Client: Which surface of the target does this binder cover?

Consultant: A patch made mostly of loops, with a few adjoining helical residues, on a bacterial protein-tyrosine-phosphatase. The 71-residue minibinder lays two helices across it. All structures and outcomes here are computed predictions, not experimental measurements.

Client: The target sequence is: MTSRAVPFRLVLLCTGNTCRSPLAAAAFREELGADAERVEVLSAGTAASDGQPASLGASEAAARAGLDLAAHRSRRPDAGLLSDADLVLVMEHEHARAAEALGADPCRIHVLSEWPEPGEPALAVSDPFGGSLEAYEECLGRIRRHVRRIVPRVREALRSRPA

The starting binder is: QSFEEMSEEEQKEFMNELMHEFEKANMEARAEVEKELREQGEDVSEAKRFFRDIGKEVYREWLKVYDRLFP

In silico complex, binder last:
């Protein structure tokens, strides 16, 4: 009998995978703390070019918040990434449609700002690209607030899984 | 060493460094213009949109070149 279970797969999805989704992935890993060993936190972009670093604004905002995006490289999702995901968190509804088209189970797709219940504000997390550093910091702040609401649900799911 | 003599990996790094340098310059120019407008008692909303739109336009054009170079 194997002693190790398959980790919970969480996929963060935006358009380019250089701003919002790498920030969200870093925020999730931070909030999960020790539980990050049990959660595979991945990010991807529906229209990404592979291998790009995080944008300068995202990297600087992350660094100011004590997060490090230096190792991040953008990727497009393949069908296995999404179909095997336990949870797919998207920034906007168009990403949800793209995730479903790429094989994600629609019951596992949620807009970050709305799950597990409608959040503040009712709007999607806006694309900060082209904005000031302040805009990226505001984006990260919003992401972190949503992450704090979501992580308890992830922890609840972990308690029902084999260790 | 010229761009064509670089490895593909080095070429990608060069292109990404160019985009990061543009992002830095755009953010700095925006901050300077907003500072001057505020000192004159003027609204900054149009400057904010201008630099955002420039940033997005430059990124779109840069990406077309990047994708052509590294299909």
């Amino acid at each position: 009998m194997t002693s190790r279970a398959v980790p919970f797969r969480l996929v963060l999805l935006c358009t380019g995978n250089t701003c919002r989704s790498p920030l969200a992935a870093a925020a999730f890993r931070e909030e999960l703390g020790a539980d990050a060993e049990r959660v595979e936190v991945l990010s991807a972009g529906t229209a990404a070019s592979d291998g790009q670093p995080a944008s300068l604004g995202a990297s600087e905002a992350a660094a100011r918040a004590g997060l490090d995006l230096a190792a991040h490289r953008s990727r497009r999702p393949d069908a296995g990434l999404l179909s095997d995901a336990d949870l797919v968190l998207v920034m906007e509804h168009e990403h949800a449609r793209a995730a479903e088209a790429l094989g994600a189970d629609p019951c596992r797709i949620h807009v970050l700002s709305e799950w597990p219940e409608p959040g503040e504000p009712a709007l999607a997390v806006s694309d900060p690209f082209g904005g000031s550093l302040e805009a990226y910091e505001e984006c990260l702040g919003r992401i972190r607030r949503h992450v704090r609401r979501i992580v308890p649900r992830v922890r609840e799911a972990l308690r029902s899984r084999p260790a | 060493q010229s761009f064509e003599e670089m490895s593909e990996e080095e070429q990608k790094e060069f292109m990404n460094e160019l985009m990061h340098e543009f992002e830095k310059a755009n953010m700095e120019a925006r901050a300077e213009v907003e500072k001057e407008l505020r000192e004159q008692g003027e609204d900054v909303s149009e400057a904010k949109r201008f630099f955002r739109d420039i940033g997005k336009e430059v990124y779109r054009e840069w990406l077309k070149v990047y994708d052509r170079l590294f299909p």

How do they meet?

Consultant: Binder helix 1 runs along target P53 to G57 and reaches target G131 to L133. Helix 2 covers target F129, Q52 and S49. Each variant is built on the best design so far, called the reference, and compared with it.

Client: In helix 1, binder E23 rests against target S55 and L56 and hydrogen-bonds to the L56 backbone. In helix 2, G55 grazes target F129. What is the verdict on E23H with G55M?

Consultant: Strongly detrimental, as predicted. No reliable binding arrangement emerges. Histidine may lose the backbone bond, or methionine may crowd target F129, but the two effects cannot be separated.

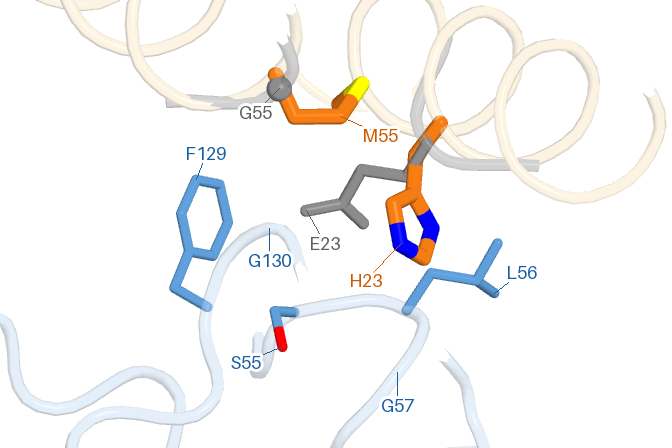
E23H and G55M laid onto the earlier pose near target S55, L56 and F129, with old side chains gray, new ones orange and target residues blue. Throughout, dashed lines are the polar contacts of just the one model drawn; the text counts only contacts that most of the models share.

Client: I need a binder at least as good as the reference. Does M19L, K24L and K56L together clear that bar? On helix 1, M19 brushes target F129 and K24 lies against target L56; on helix 2, K56 leans on target F129.

Consultant: No, it is predicted to fall far short, with no dependable placement on the target. Leucine might seem suited to these nonpolar neighbors, but lysine already offers a hydrocarbon stem while keeping its tip in water. Which substitution does the harm is unclear.

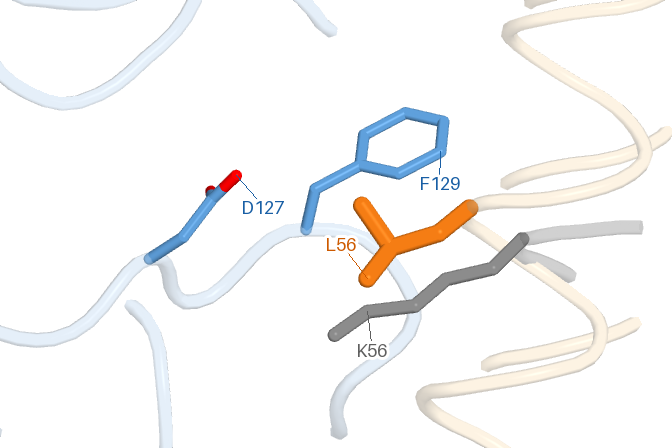
K56L beside target D127 and F129.

Client: Binder M27, in helix 1, nestles against target G57 and L133. Does M27R bind less well than the reference?

Consultant: Yes, far less well in the prediction, and the binder has no convincing docked position. This substitution stands alone, so the loss belongs to it. Arginine probably forces a charge into a spot that suits a flexible, nonpolar side chain.

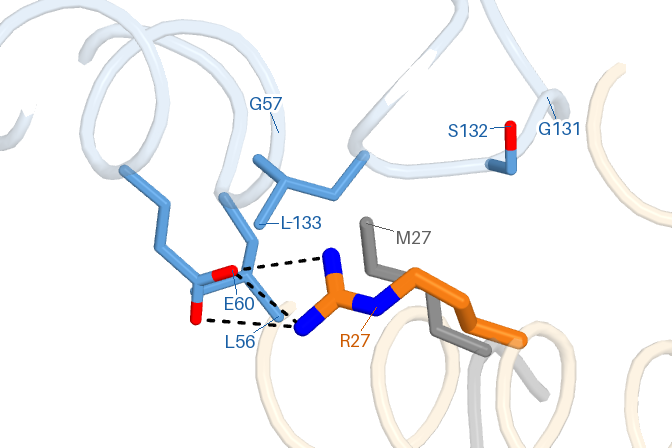
M27R among target G57, E60 and L133.

Client: Evaluate G55A against the reference. This helix 2 glycine only skims target F129.

Consultant: It probably outperforms the reference. Binder A55 now sits against the ring of target F129. The methyl group likely fills a small gap, and alanine also favors a helix more than glycine does. G55A is carried forward.

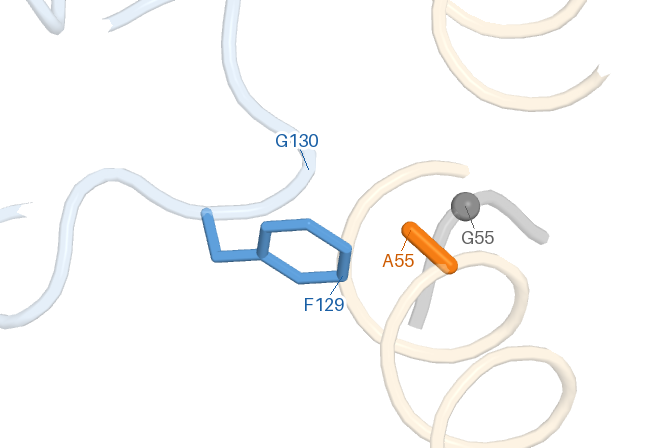
G55A next to target F129 and G130.

Client: Binder D67, late in helix 2, hydrogen-bonds to target S49. Your verdict on D67N?

Consultant: Neutral, by the prediction. N67 keeps that bond, suggesting that it needs no charge. Binder H20 gains contact with target L56, while binder Y66 leaves target S49. The reference is unchanged.

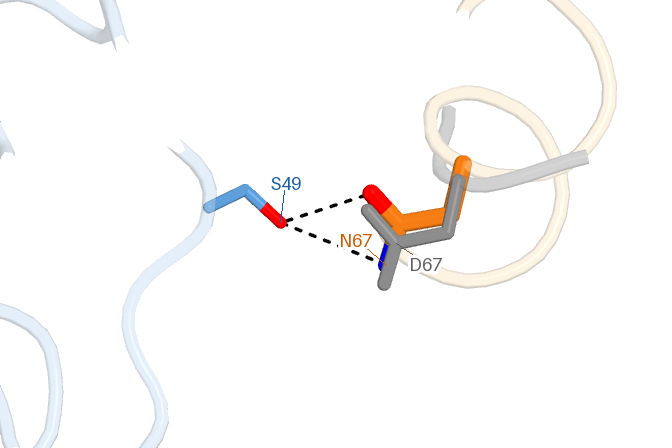
D67N beside target S49.

Client: Its neighbor Y66 rests on target S49. Is Y66P at least as good as the reference?

Consultant: Yes, it is expected to match it. Proline still meets target S49. Binder Y59 switches its hydrogen bond from target Q52 to T18, and binder D67 loses its bond to target S49. Binder E23 gains one to the target G57 backbone, and binder H20 replaces K24 against target L56. Proline disrupts helices, but perhaps costs little so near the chain's end. It is not adopted.

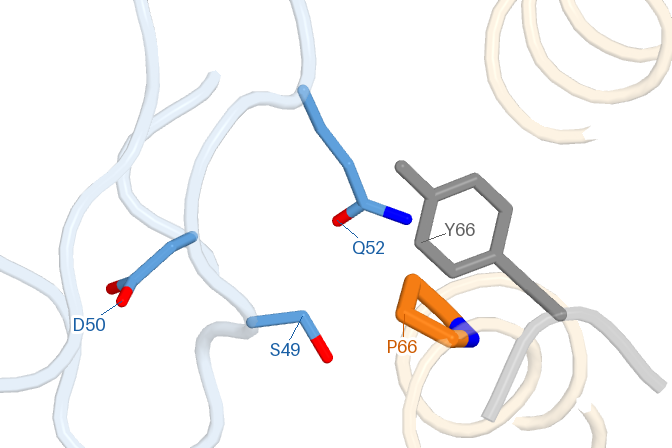
Y66P near target S49, D50 and Q52.

Client: Along helix 1, N16 touches target P53, K24 touches target L56, and E23 contacts target S55, L56 and F129 while bonding to the L56 backbone. Does a variant with N16T, E23I and K24E bind less well?

Consultant: Yes, predicted binding is far poorer, and no trustworthy complex forms. Isoleucine's side chain cannot make the glutamate's hydrogen bond, a plausible cause, though the other substitutions may contribute.

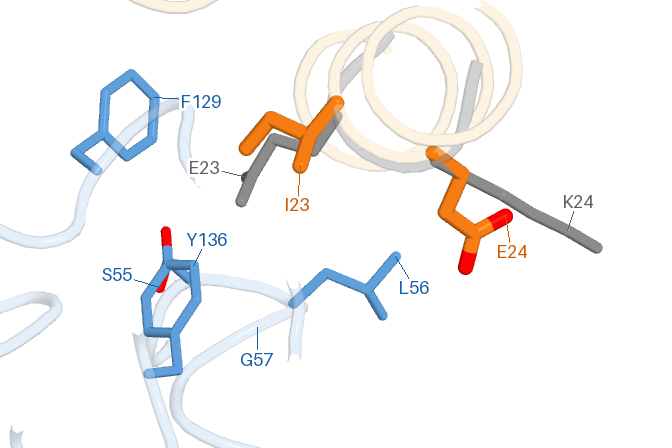
E23I and K24E laid onto the earlier pose near target S55, L56 and F129.

Client: Evaluate M19L, R30H and L63F together. In helix 1, M19 grazes target F129, while R30 bonds to the target G130 backbone and lies against G131. In helix 2, L63 lightly touches target S49 and Q52.

Consultant: It probably underperforms the reference. L19 has no lasting contact, H30 meets target G131 and bonds to the S132 backbone, and F63 rests on target S49. Binder E23 and N26 gain hydrogen bonds, while Y59 loses its bond to target Q52. These contacts do not readily explain the decline, and they show that added bonds need not improve a design.

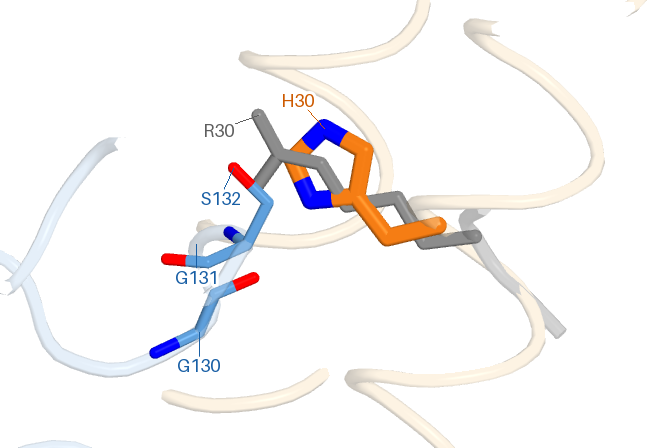
R30H beside target G130, G131 and S132.

Client: What is the verdict on R30Q with R52K? Binder R30 has that same hold on target G130 and G131, and R52, in helix 2, just brushes target F129 and G130.

Consultant: Beneficial, in the prediction. Q30 lies against target G131 and S132. K52 hydrogen-bonds to the backbone of target D127 and F129 and rests on G130. Binder H20 gains target L56, and binder Y66 loses target S49. Lysine's amino group plausibly suits the loop's exposed carbonyls, though neither substitution is isolated. Both join G55A in the reference.

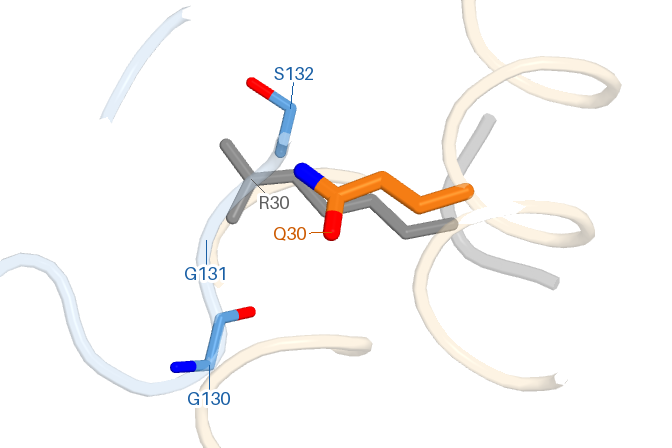
R30Q beside target G130, G131 and S132.

Client: Binder M27 sits against target G57 and L133, and K52 now grips the backbone of target D127 and F129. Does M27L with K52Y at least equal the reference?

Consultant: No, it is predicted to fall far below it, without a credible bound position. Tyrosine may be unable to reproduce lysine's bonds, and branched leucine may fit less well than methionine. Either could be responsible.

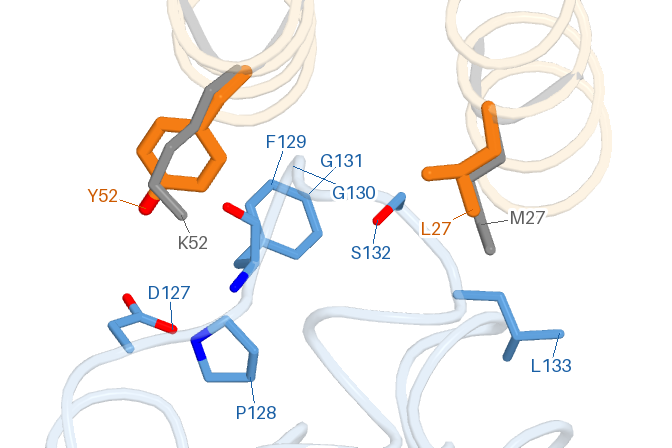
K52Y and M27L laid onto the earlier pose along target D127 to L133.

Client: Binder K24 leans on target L56 from helix 1. Does K24A bind less well?

Consultant: No, it is expected to bind about as well. Alanine hardly reaches target L56, so the lysine's contact appears dispensable. The reference keeps K24.

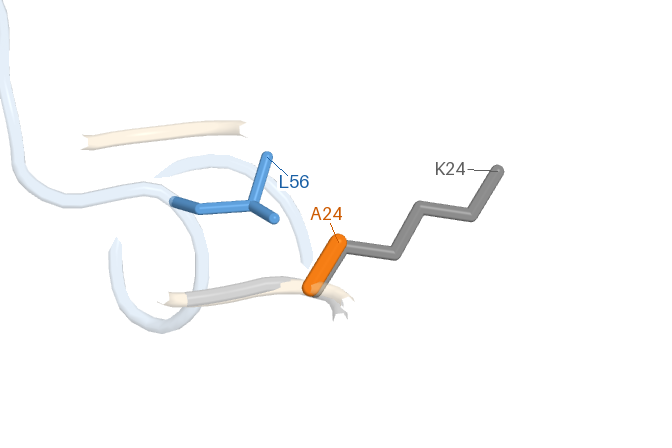
K24A beside target L56.

Client: Evaluate K24Y, K52G and Y59D. Binder K24 touches target L56, and K52 bonds to target D127 and F129. Y59, in helix 2, bonds to target Q52 and lies against target F129.

Consultant: This variant probably does worse than the reference. Y24 still meets target L56 and D59 still meets target F129, but G52 merely skims target G130. Losing the lysine's bonds could explain it, as could putting a carboxylate beside an aromatic ring.

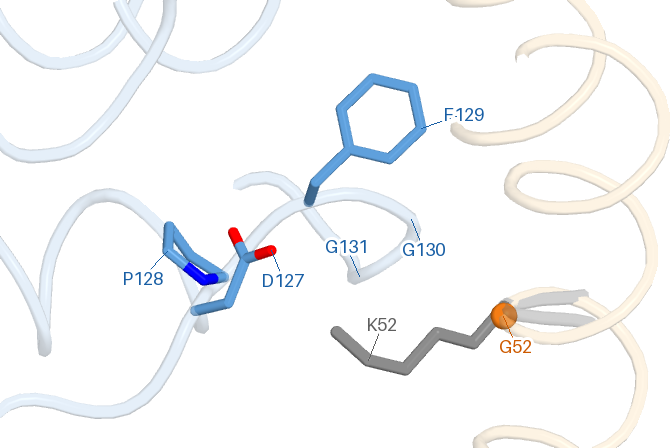
K52G near target D127, F129 and G130.

Client: In helix 1, H20 contacts target P53 and L56 and bonds to the A54 backbone, while Q30 meets target G131 and S132. Binder A55 currently rests on target G130. Your verdict on H20F, Q30S and A55L?

Consultant: Severely detrimental, as modelled. F20 keeps the nonpolar contacts but cannot make the hydrogen bond, S30 loses steady contact, and L55 meets target F129. Helix 1 appears to shift: binder K12 forms a salt bridge with target D50, binder N16 leaves target P53 to bond with S49 and D50, and binder E23 and M27 lose their packing against target L56 and G57. The missing bond or the bulkier leucine might drive that shift.

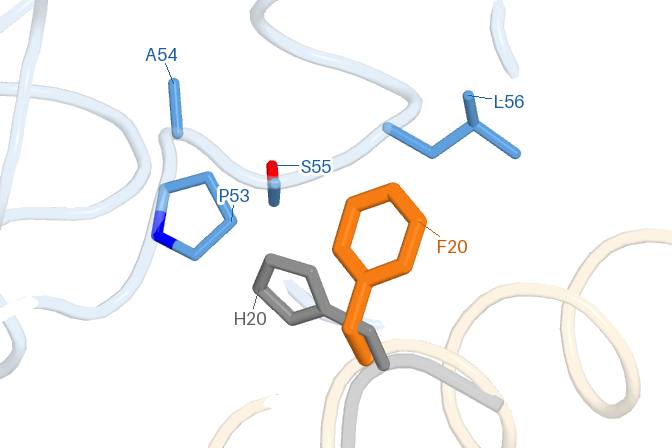
H20F near target P53, A54 and L56, with the old binder laid onto the new pose.

Client: Does a variant with K24V, F51T and K52Y meet the reference's standard? Binder K24 touches target L56, F51 in helix 2 grazes target G130, and K52 bonds to target D127 and F129.

Consultant: No, the prediction puts it far behind, with no well-defined complex. Both variants carrying K52Y fare this way, which casts suspicion on tyrosine there without isolating it. F51T might also weaken the binder's own packing.

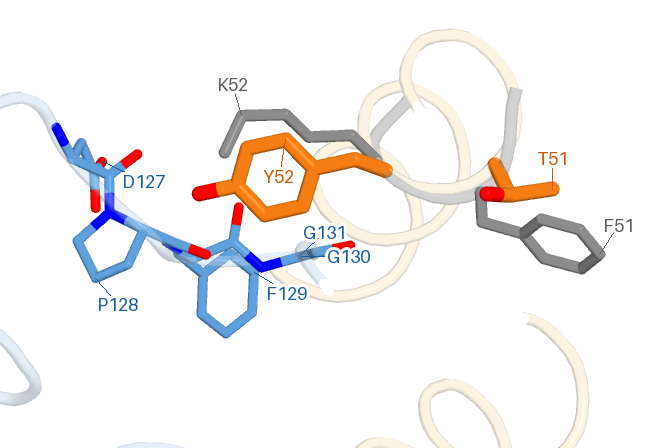
K52Y and F51T laid onto the earlier pose along target D127 to G131.

Client: Binder M27 contacts target G57 and L133, K52 holds the backbone of target D127 and F129, and L63 brushes target S49 and Q52. Do M27Y, K52E and L63Q together weaken binding?

Consultant: Yes, predicted binding is much weaker. Y27 keeps target L133 but loses G57. E52 lies against target G130 and G131 without the backbone bonds, as expected of a carboxylate that cannot donate to carbonyls. Q63 bonds to target S49 and the A47 backbone, apparently without making up the loss.

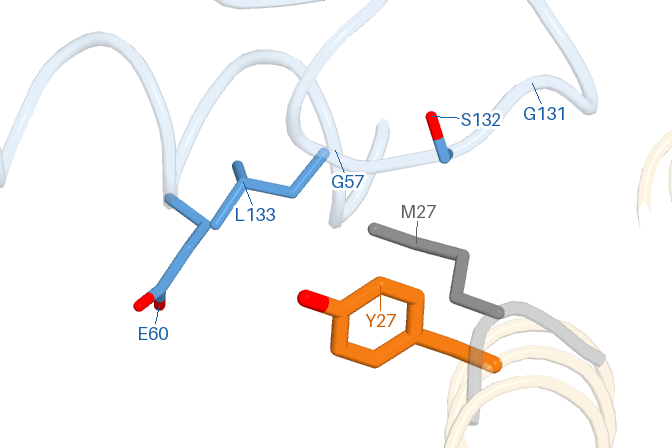
M27Y among target G57, E60 and L133.

Client: Evaluate A31E, W62F and D67N. A31, in helix 1, has no regular target contact. In helix 2, W62 rests on target Q52 and D67 bonds to target S49.

Consultant: It probably outperforms the reference. The new contacts are all faint: E31 with target S132 and L133, F62 with target Q52, and N67 with target S49. Binder L63 settles against target Q52, while binder Y59 loses its bond there. The contacts leave the gain unexplained, and D67N alone is neutral in an earlier design. All three substitutions are carried forward.

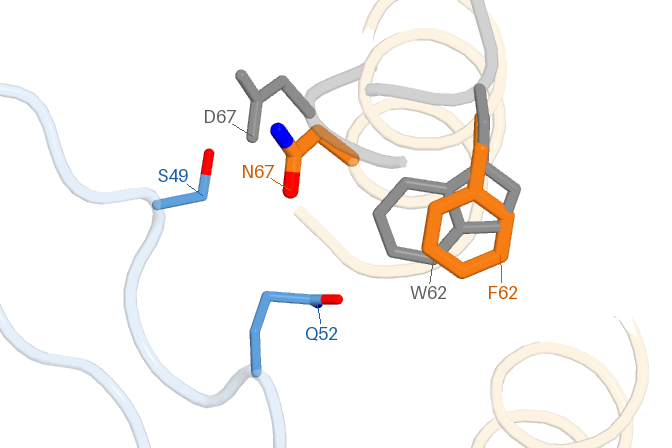
D67N and W62F near target S49 and Q52.

Client: What is the verdict on H20R, S45E and K48N? Binder H20 bonds to the target A54 backbone and touches L56. S45 and K48, in helix 2, make no consistent target contact.

Consultant: Detrimental, according to the prediction. R20 keeps target L56 but loses the bond, and E45 and N48 remain off the interface. The lost bond is the likeliest cause, though the others could affect charge balance or helix stability.

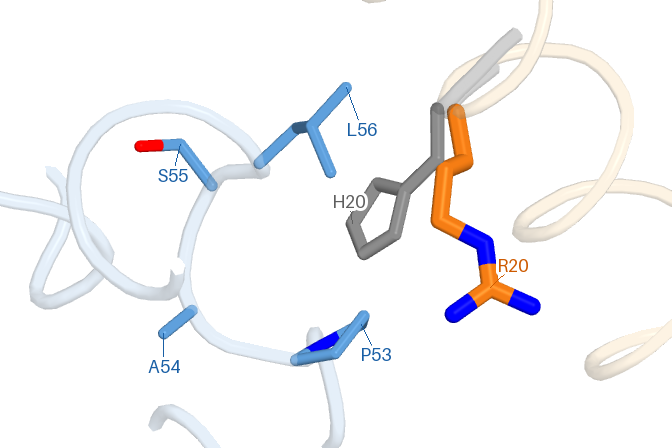
H20R near target P53, A54 and L56.

Client: Binder E31 skims target S132 and L133, and Y66 just reaches target Q52. Does E31G with Y66W hold level with the reference?

Consultant: No, it is expected to fall short. W66 bonds to the target D50 backbone and lies against Q52, but binder L63 loses its hold on that glutamine, and G31 makes no steady contact. Glycine may loosen helix 1, or tryptophan may displace a useful contact.

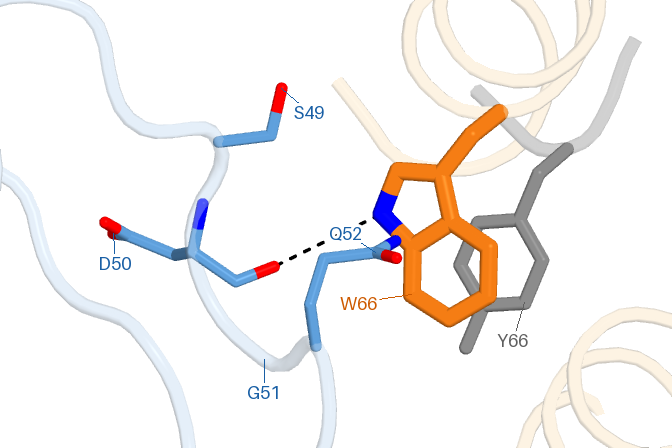
Y66W near target S49, D50 and Q52.

Client: In helix 1, N26 grazes target G130. In helix 2, K56 leans on target F129, and L63 on target S49 and Q52. Does a variant with N26H, K56R and L63N bind less well?

Consultant: No, about as well, as modelled. H26 rests on target G130, R56 bonds to the target D127 backbone, and N63 bonds to target S49 and Q52. Binder N16 and Y59 gain contacts with target Q52, and binder Y66 with target S49, but binder K52 loses its bond to target F129. The new polar contacts may only repay the cost of shedding water. The reference stands.

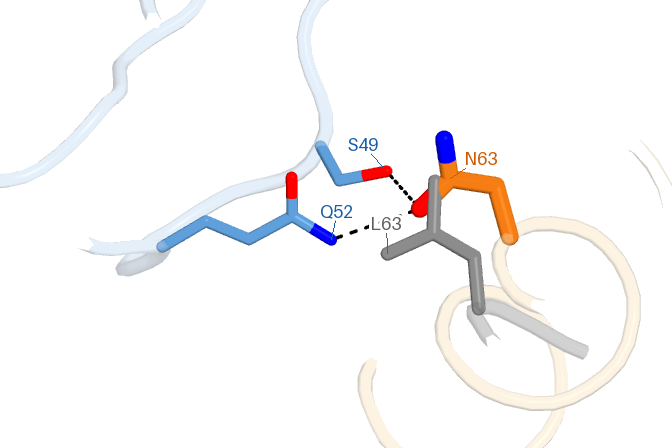
L63N beside target S49 and Q52.

Client: Which design is best overall?

Consultant: The one carrying R30Q, A31E, R52K, G55A, W62F and D67N. It is predicted to be far better than the start, with a confidently modelled interface.

Its sequence is: QSFEEMSEEEQKEFMNELMHEFEKANMEAQEEVEKELREQGEDVSEAKRFFKDIAKEVYREFLKVYNRLFP

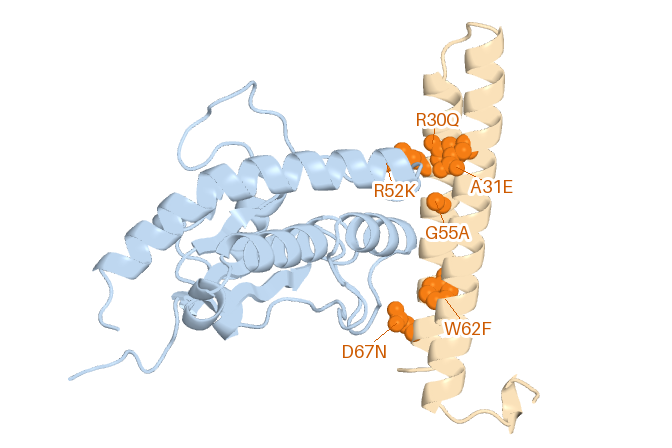
The whole final complex, with the target pale blue, the binder pale orange and side chains that differ from the start as orange spheres.

Client: What does this target want from a binder?

Consultant: The predictions favor hydrogen bonds to its exposed backbone, combined with closely fitted nonpolar contacts. On helix 1, that means histidine at 20 for target A54, glutamate at 23 for target L56, methionine at 27 against target G57 and L133, and glutamine at 30 beside target G131 and S132. On helix 2, they favor lysine at 52 for the backbone of target D127 and F129, and a small alanine at 55, which joins binder K56 and Y59 around that phenylalanine.

Binder positions 24, 63, 66 and 67 tolerate some change. The clearest thing to avoid is arginine at 27. Bulky residues at 55 and replacements for binder H20, E23 or K52 also look unfavorable, though that evidence comes from combined substitutions.